Fitting a nanobody to a putative quinol monooxygenase from Vibrio

How does a binder grip a surface that is partly greasy and partly charged? On this putative quinol monooxygenase from Vibrio, helices bearing both hydrophobic and polar side chains lie beside a strand whose backbone is available for hydrogen bonding. A nanobody must cover the greasy patches without leaving polar groups stranded away from water. Every structure and binding effect here is computed rather than measured.

The target sequence: MYAVIVNFDIVPDEFDAFLPQMKANANASLQEPQCEQFDVCWNEGENTVFLYELYHSEEAFQFHLETAHFKHFNETTHHMISGKRITCFSQVHQNTRSDNS

The starting nanobody: EVQLVESGGGLVQAGGSLRLSCAASGRTFGILWMGWFRQAPGKERTFVARIESYGGSTYYADSVKGRFTISRDNAKNTVYLQMNSLKPEDTAIYYCAALSYGVGRPSKEYWGQGTQVTVSS

A model of the two together, with the target as the first chain:
Amino acid sequence: MYAVIVNFDIVPDEFDAFLPQMKANANASLQEPQCEQFDVCWNEGENTVFLYELYHSEEAFQFHLETAHFKHFNETTHHMISGKRITCFSQVHQNTRSDNS
Amino acid sequence: EVQLVESGGGLVQAGGSLRLSCAASGRTFGILWMGWFRQAPGKERTFVARIESYGGSTYYADSVKGRFTISRDNAKNTVYLQMNSLKPEDTAIYYCAALSYGVGRPSKEYWGQGTQVTVSS
Repeated sequence: MYAVIVNFDIVPDEFDAFLPQMKANANASLQEPQCEQFDVCWNEGENTVFLYELYHSEEAFQFHLETAHFKHFNETTHHMISGKRITCFSQVHQNTRSDNS
Repeated sequence: EVQLVESGGGLVQAGGSLRLSCAASGRTFGILWMGWFRQAPGKERTFVARIESYGGSTYYADSVKGRFTISRDNAKNTVYLQMNSLKPEDTAIYYCAALSYGVGRPSKEYWGQGTQVTVSS
């Protein structure tokens, strides 16, 4: 498993436009065969968005960067973002509350 | 580490053209995008153009769209900015920039030293 942490700082006037685009990208990313998890987190009144992304491998993350939904997200949001920080982890102790397994 | 070295700046008359180059060296795998920003005297640094490492998508500021073209030579880890129909308003220091991700630490923006572009009327 390969974890990707993303922190976005959003131009204040753009936050309401940014969030739906990020949610659409997250939903589409979960359709990638090797994307295990893609969570979007924020607090109201703060112009920041936090992502937790989990892929089967670094190569799966690189595949994500070439998808049409990611390219569309970039095209529509690049001017809304005032800061972006990405931290990757190659070792993950995945601990998910069981559902049906 | 990533090092970025710009070249191609200079003095040109309005309506002329210049081509900027930015060569990346060091840890070049993990670069997500490379691009150009510019800073006019007394102004803040502003976005000019960017090219994604994966998929090759390009993005431009409205003020340069149709006049500037960004391209990449992957074999040389070099990005080019072809600047056509130059205007006095394009006078600035042009900075090459890259975003790279890292394992176990936050991603980092890397910047070149800047190259001066002066467009005379």

Numbering runs sequentially along each chain, not by an antibody scheme. Initially, the binder's CDR2 loop faces the helices, with Y54 on target Q62, L65 and E66, and Y59 on target N74, E75 and H78. In CDR3, Y101 hydrogen-bonds to target E58 and Q62, while G102, G104 and S107 pair with the target's backbone at C88 and I86. Each trial is compared with the parent sequence, the best design up to that point.

Say we engineer Y54F into the binder's CDR2. Gain, loss, or no real change in binding?

Prediction: Gain. Removing the hydroxyl gives up a hydrogen bond to target Q62, but the ring still rests on Q62, L65 and E66, and binder Y101 picks up contact with target I86. A hydroxyl must shed water to bond at an interface, and this one may not repay that cost. Y54F enters the parent sequence.

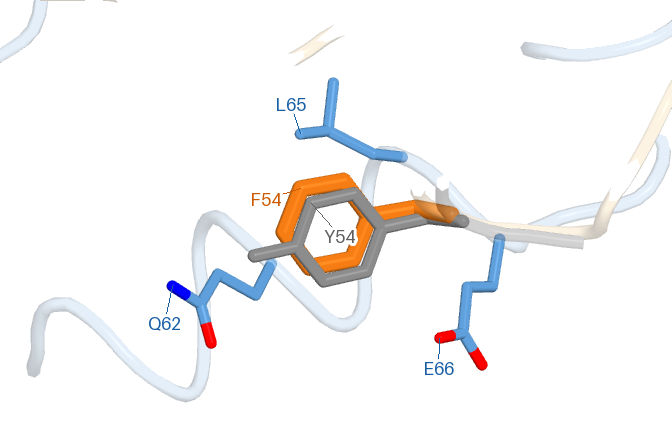
Y54F beside target Q62, L65 and E66, with the old side chain gray, the new one orange and target residues blue. Here and below, any dashes link polar atoms that lie close in one sampled model; the text goes by what most predictions agree on, which may be fewer bonds.

Does the Y101M variant, altered in CDR3, show enhanced affinity over the parent sequence?

Prediction: No, diminished. The tyrosine hydrogen-bonds to target E58 and Q62 and lies against F61, I86 and C88. Methionine has neither ring nor hydroxyl, and with it the binder cannot be placed reliably. Tyrosine stays.

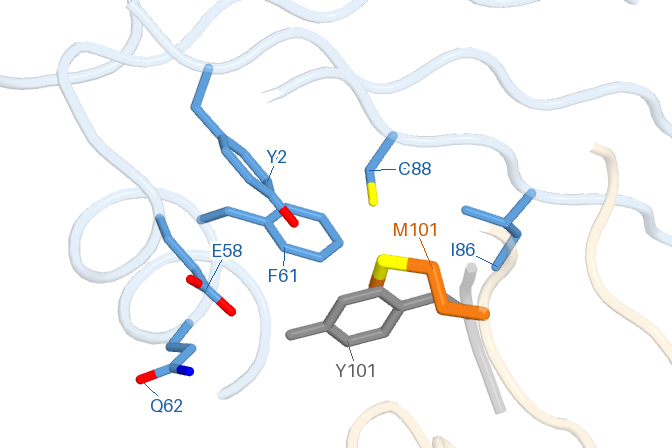
Y101M with target Y2, E58, F61, Q62, I86 and C88.

Does F54L render the binder less effective at binding the target?

Prediction: Yes, much less effective. Phenylalanine spreads across target Q62, L65 and E66, whereas the leucine variant yields no trustworthy model of the complex. Both residues are hydrophobic, so the broad, flat ring is probably what suits this helix surface. F54 is retained.

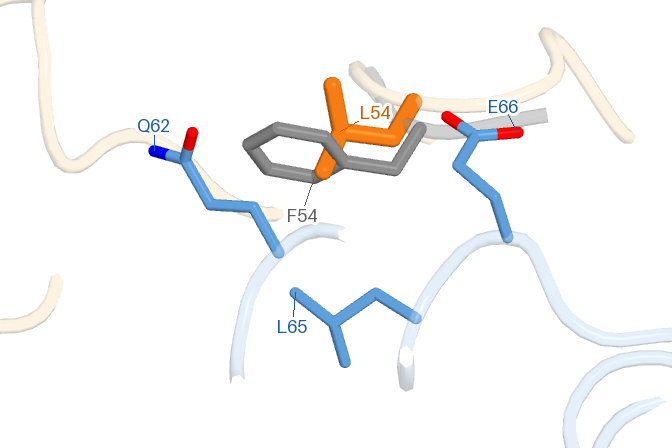
F54L with target Q62, L65 and E66.

Suppose we put P106F into CDR3. Does binding rise, fall or hold steady?

Prediction: It falls. Proline only grazes target R85, I86 and T87, and phenylalanine leaves the binder's position uncertain. Proline's rigidity may shape the loop for the backbone pairing on either side, or the larger ring may not fit. We keep proline.

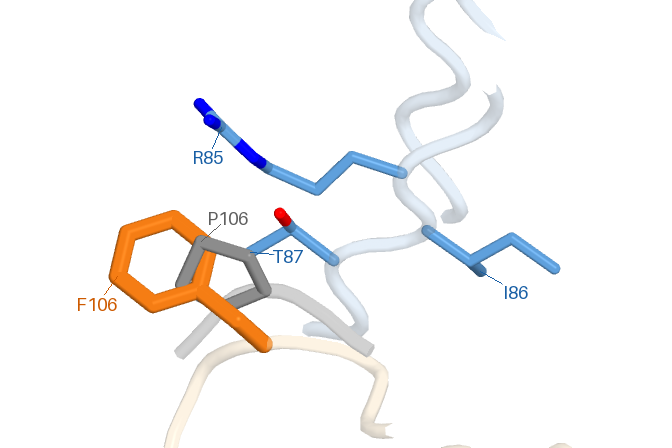
P106F with target R85, I86 and T87.

Does Y101L give higher affinity than the parent sequence?

Prediction: No, lower. Leucine could in principle cover some of target F61, I86 and C88, but it cannot replace tyrosine's hydrogen bonds to E58 and Q62, and no dependable arrangement emerges. As with methionine, greasiness alone seems insufficient, and the substitution is dropped.

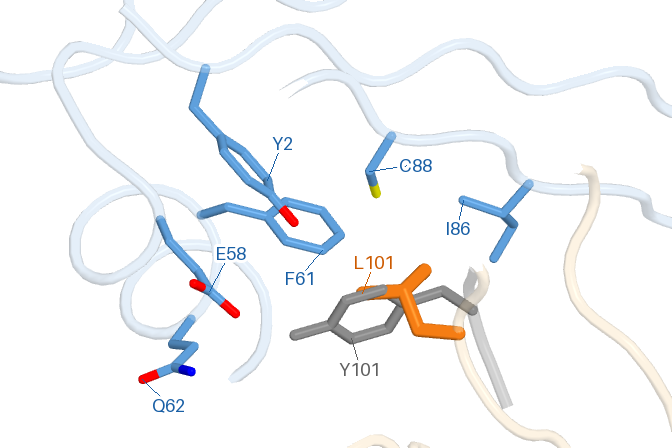
Y101L with target Y2, E58, F61, Q62, I86 and C88.

Does V103L, in CDR3, make the binder less effective?

Prediction: No, more effective. Valine scarcely reaches target Y2 and C88. Leucine, longer by one carbon, settles against both and extends to F89 and S90. It plausibly fills space that valine leaves open over the strands. V103L is carried forward.

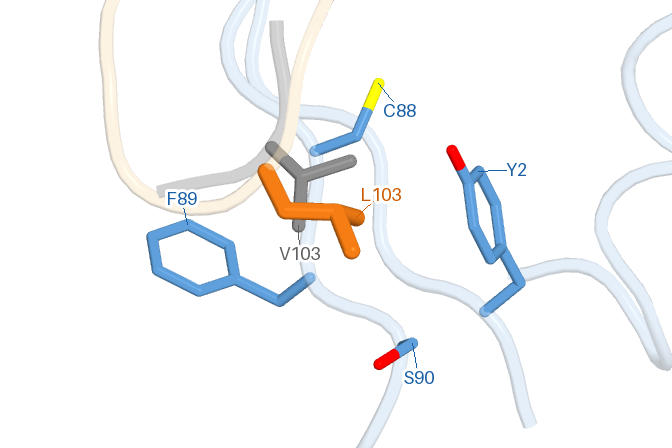
V103L with target Y2, C88, F89 and S90.

Say we now introduce L103W. Gain, loss, or no real change?

Prediction: Loss. Leucine's snug fit against target Y2, C88, F89 and S90 dwindles to a glancing touch on C88. Binder G102 gains a backbone hydrogen bond to target I86, evidently too little compensation. The rigid indole seems too large to lie where leucine does, so leucine remains.

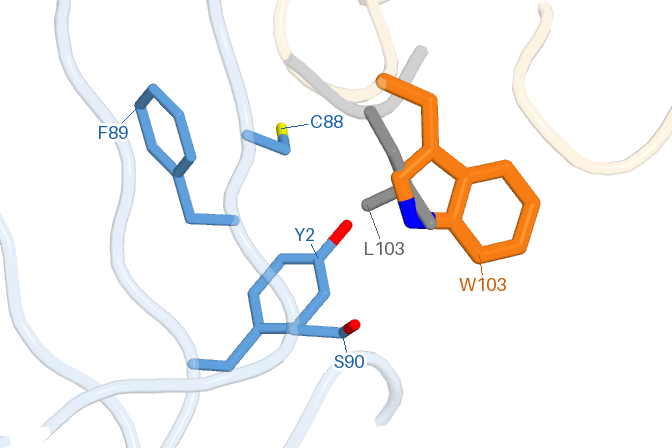
L103W with target Y2, C88, F89 and S90.

Does the G104I variant, also in CDR3, bind more tightly than the parent sequence?

Prediction: No, far more weakly. Glycine's backbone hydrogen-bonds to that of target C88, and with isoleucine the complex has no well-defined geometry. A branched side chain may crowd the strand or forbid a backbone shape that glycine adopts easily. Glycine is kept.

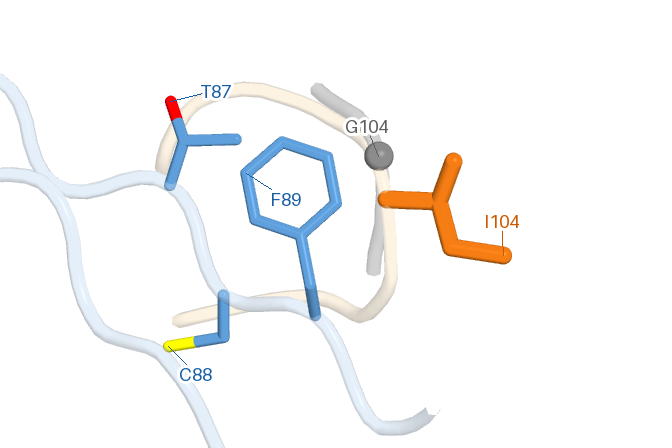
G104I with target T87, C88 and F89.

Does G55I, in CDR2, weaken the binder's hold on the target?

Prediction: No; it is about equally effective. Glycine brushes target E66 and K71, while isoleucine leans on F70, K71 and N74. The added contact brings no clear benefit, perhaps because it is offset by strain in the loop. The parent sequence is unchanged.

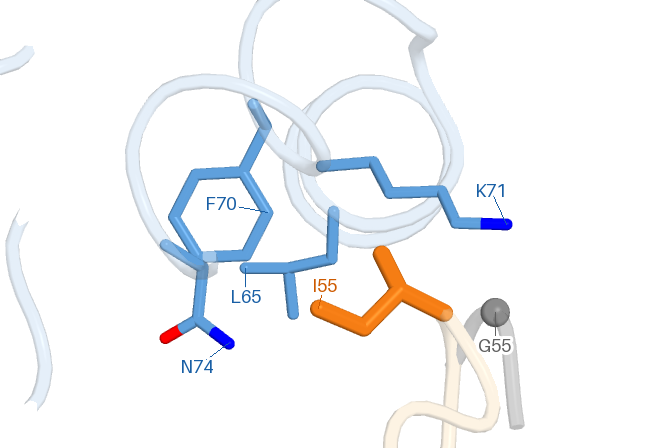
G55I with target L65, F70, K71 and N74.

Suppose we engineer G30R into CDR1. Is binding stronger, weaker or much the same?

Prediction: Much stronger. Glycine has no lasting contact with the target, but arginine reaches target E58 and forms a salt bridge. That acid already accepts a hydrogen bond from binder Y101, so it is now held from two loops. This probably outweighs the contact that binder L103 loses with target F89. G30R joins the parent sequence.

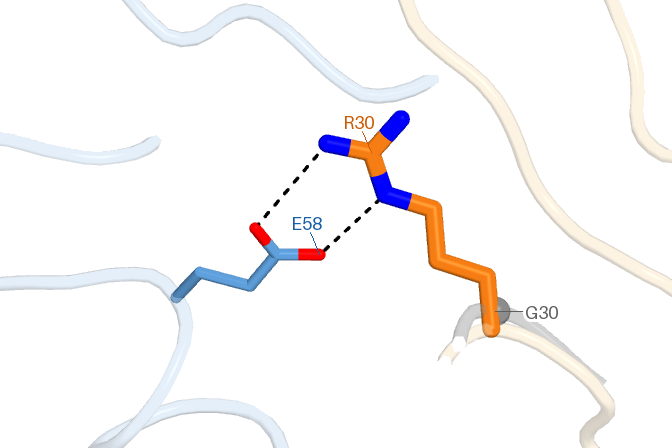
G30R with target E58.

Does R105E, in CDR3, enhance affinity over the parent sequence?

Prediction: No, it diminishes it. Arginine and glutamate alike only skim target I86 and T87, so the contacts do not explain the loss. Reversing a charge could act at longer range or alter the loop. The substitution is set aside.

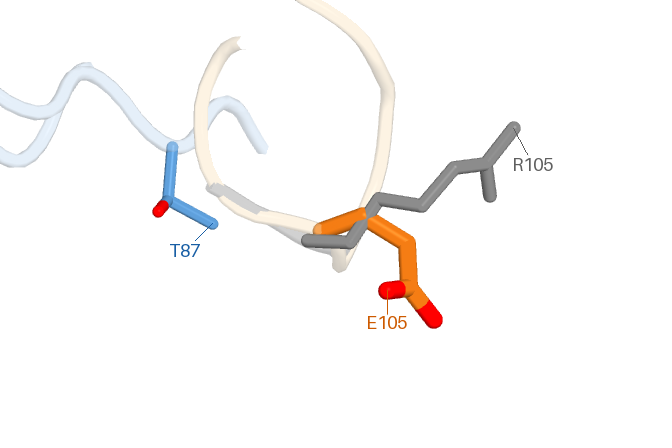
R105E with target T87.

Does R30S/G55K/G102L, spanning all three CDRs, render the binder less effective?

Prediction: Yes, far less effective. In the parent sequence, R30 pairs with target E58, and the backbones of G55 and G102 hydrogen-bond to target K71 and C88 respectively. The variant cannot be positioned with any certainty. Losing the salt bridge is a likely contributor, but simultaneous substitutions prevent us from assigning blame. None is adopted.

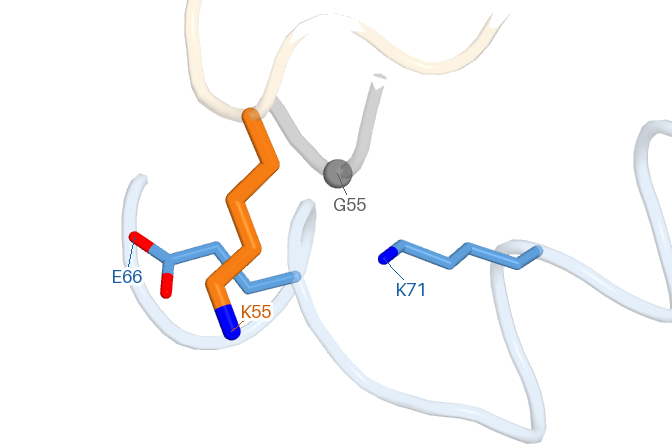
G55K with target E66 and K71.

Say we make F54Y in the present parent sequence. Gain, loss, or no real change?

Prediction: Loss. The hydrogen bond to target Q62 returns, and the ring still covers Q62, L65 and E66. This agrees with the first trial in a different background: an extra hydrogen bond need not be a net benefit. Phenylalanine stays.

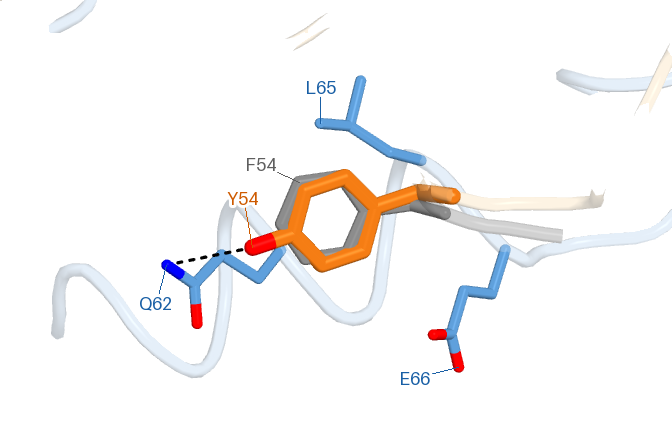
F54Y with target Q62, L65 and E66.

Does the F29W/L99N/R105E variant, altered in CDR1 and CDR3, show enhanced affinity?

Prediction: Yes, enhanced. Binder residue 29 keeps its backbone hydrogen bond to target Q62, residue 99 makes no steady contact in either form, and residue 105 still only skims target I86 and T87. Binder Y101 firms up its contact with target I86, hinting at an indirect effect on loop shape, but the contacts explain little. Since R105E alone is predicted to hurt, the gain presumably needs one or both of its companions. All three are carried forward.

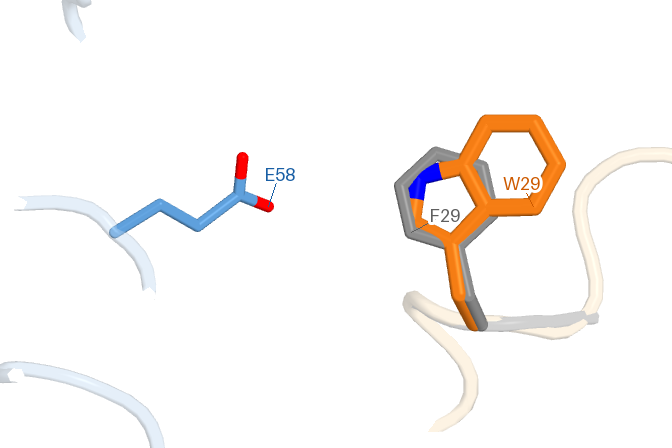
F29W with target E58.

Does Y101W leave the binder less effective against the target?

Prediction: Yes, less effective. Tryptophan keeps a hydrogen bond to target E58, adds one to Y2, and lies against E58, F61, Q62, L65 and C88. However, it gives up tyrosine's hydrogen bond to Q62 and its contact with I86, which binder L32 now touches. The larger ring is accommodated but apparently matches the site less well, so Y101 is retained.

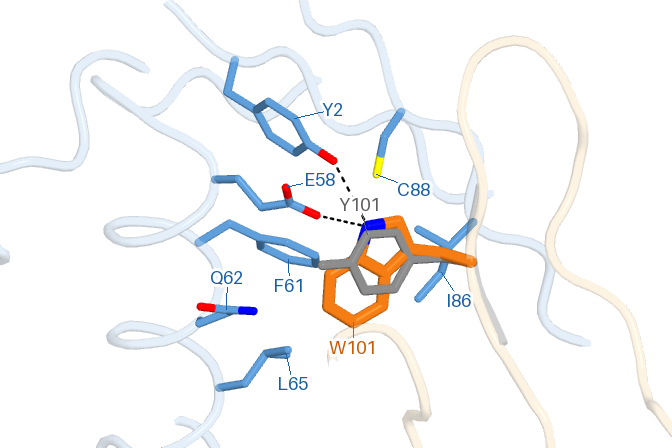
Y101W with target Y2, E58, F61, Q62, L65, I86 and C88.

Suppose we combine G55P/S57A/S107E, in CDR2 and CDR3. What happens to binding?

Prediction: A large loss. In the parent sequence, G55's backbone bonds to target K71, S57 lightly touches that lysine, and S107 nestles against target I86, bonding to its backbone through both main chain and side chain. The variant gives no credible placement. Proline restricts the backbone and glutamate cannot mimic serine's short hydroxyl, but no single cause is isolated. The set is discarded.

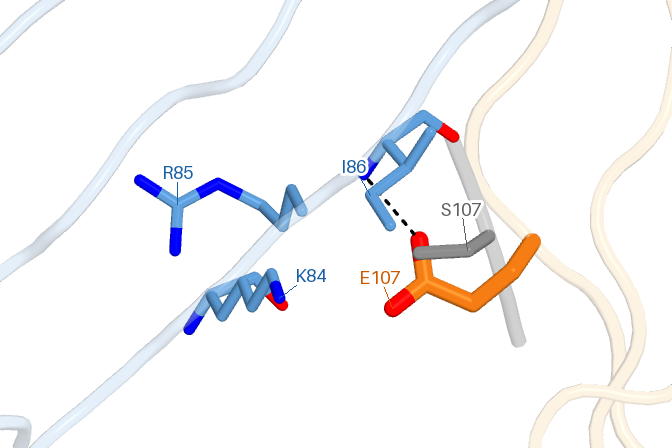
S107E with target K84, R85 and I86.

Does Y101F show greater affinity than the parent sequence?

Prediction: No, greatly diminished. Phenylalanine preserves the ring that meets target F61, I86 and C88 but lacks the hydroxyl for hydrogen bonding near E58 and Q62, and the modelled complex becomes unreliable. The same chemical change is favored at binder position 54. Here the hydroxyl, with a charged partner available, appears to earn its place. Tyrosine stays.

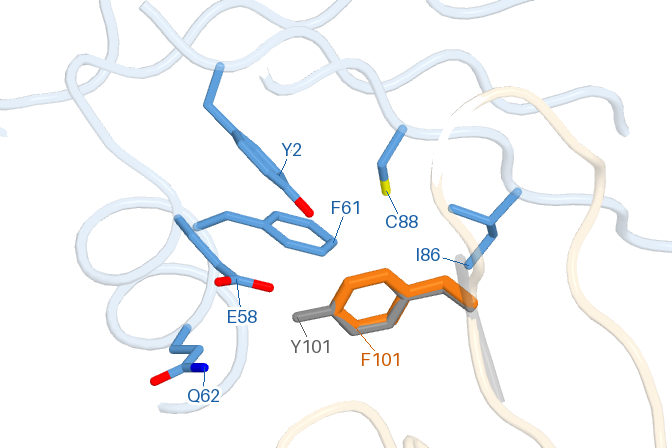
Y101F with target Y2, E58, F61, Q62, I86 and C88.

Does R30K render the binder less effective?

Prediction: Yes, far less effective. Lysine still forms the salt bridge with target E58, yet binder W29 loses its backbone bond to target Q62, Y101 loses contact with target I86, and L103 with target Y2. Charge alone thus seems insufficient; arginine's reach and flat guanidinium group may hold the loops in register. Arginine is kept.

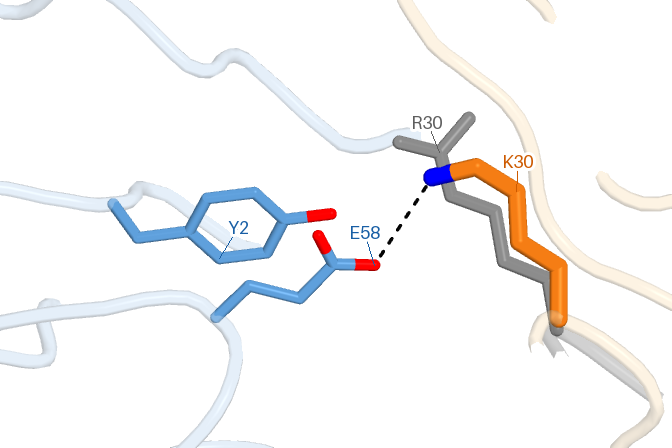
R30K with target Y2 and E58.

The best design overall carries F29W/G30R/Y54F/L99N/V103L/R105E. It is predicted to bind far better than the starting nanobody, and its interface is modelled with confidence.

The final sequence: EVQLVESGGGLVQAGGSLRLSCAASGRTWRILWMGWFRQAPGKERTFVARIESFGGSTYYADSVKGRFTISRDNAKNTVYLQMNSLKPEDTAIYYCAANSYGLGEPSKEYWGQGTQVTVSS

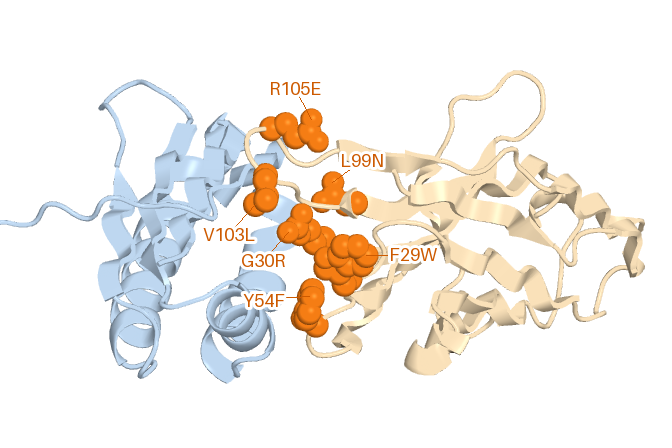
The whole final complex, with the target pale blue, the binder pale orange and side chains that differ from the start as orange spheres.

What, then, does this target want from a binder? At target E58, the predictions favor arginine from binder position 30 together with tyrosine from 101, which also bonds to target Q62 and covers F61, I86 and C88. Over target Q62, L65 and E66, they favor a plain phenyl ring at binder position 54. Against target Y2, C88 and S90, they favor a medium-sized hydrophobic side chain, leucine, at 103.

Along the target's strand, the favored design pairs backbone to backbone through binder G102, G104 and S107, with P106 resting on target R85. Of these, only G104 and P106 are tested singly. Binder Y59 on target H78 goes untested, and W29, N99 and E105 are supported only as a set.

The predictions argue against bulky replacements at binder positions 103, 104 and 106, tyrosine or leucine at 54, lysine at 30, and every tested alternative to tyrosine at 101. They reward side chains that match their own patch in shape and chemistry, and an added contact or hydrogen bond is no guarantee of that.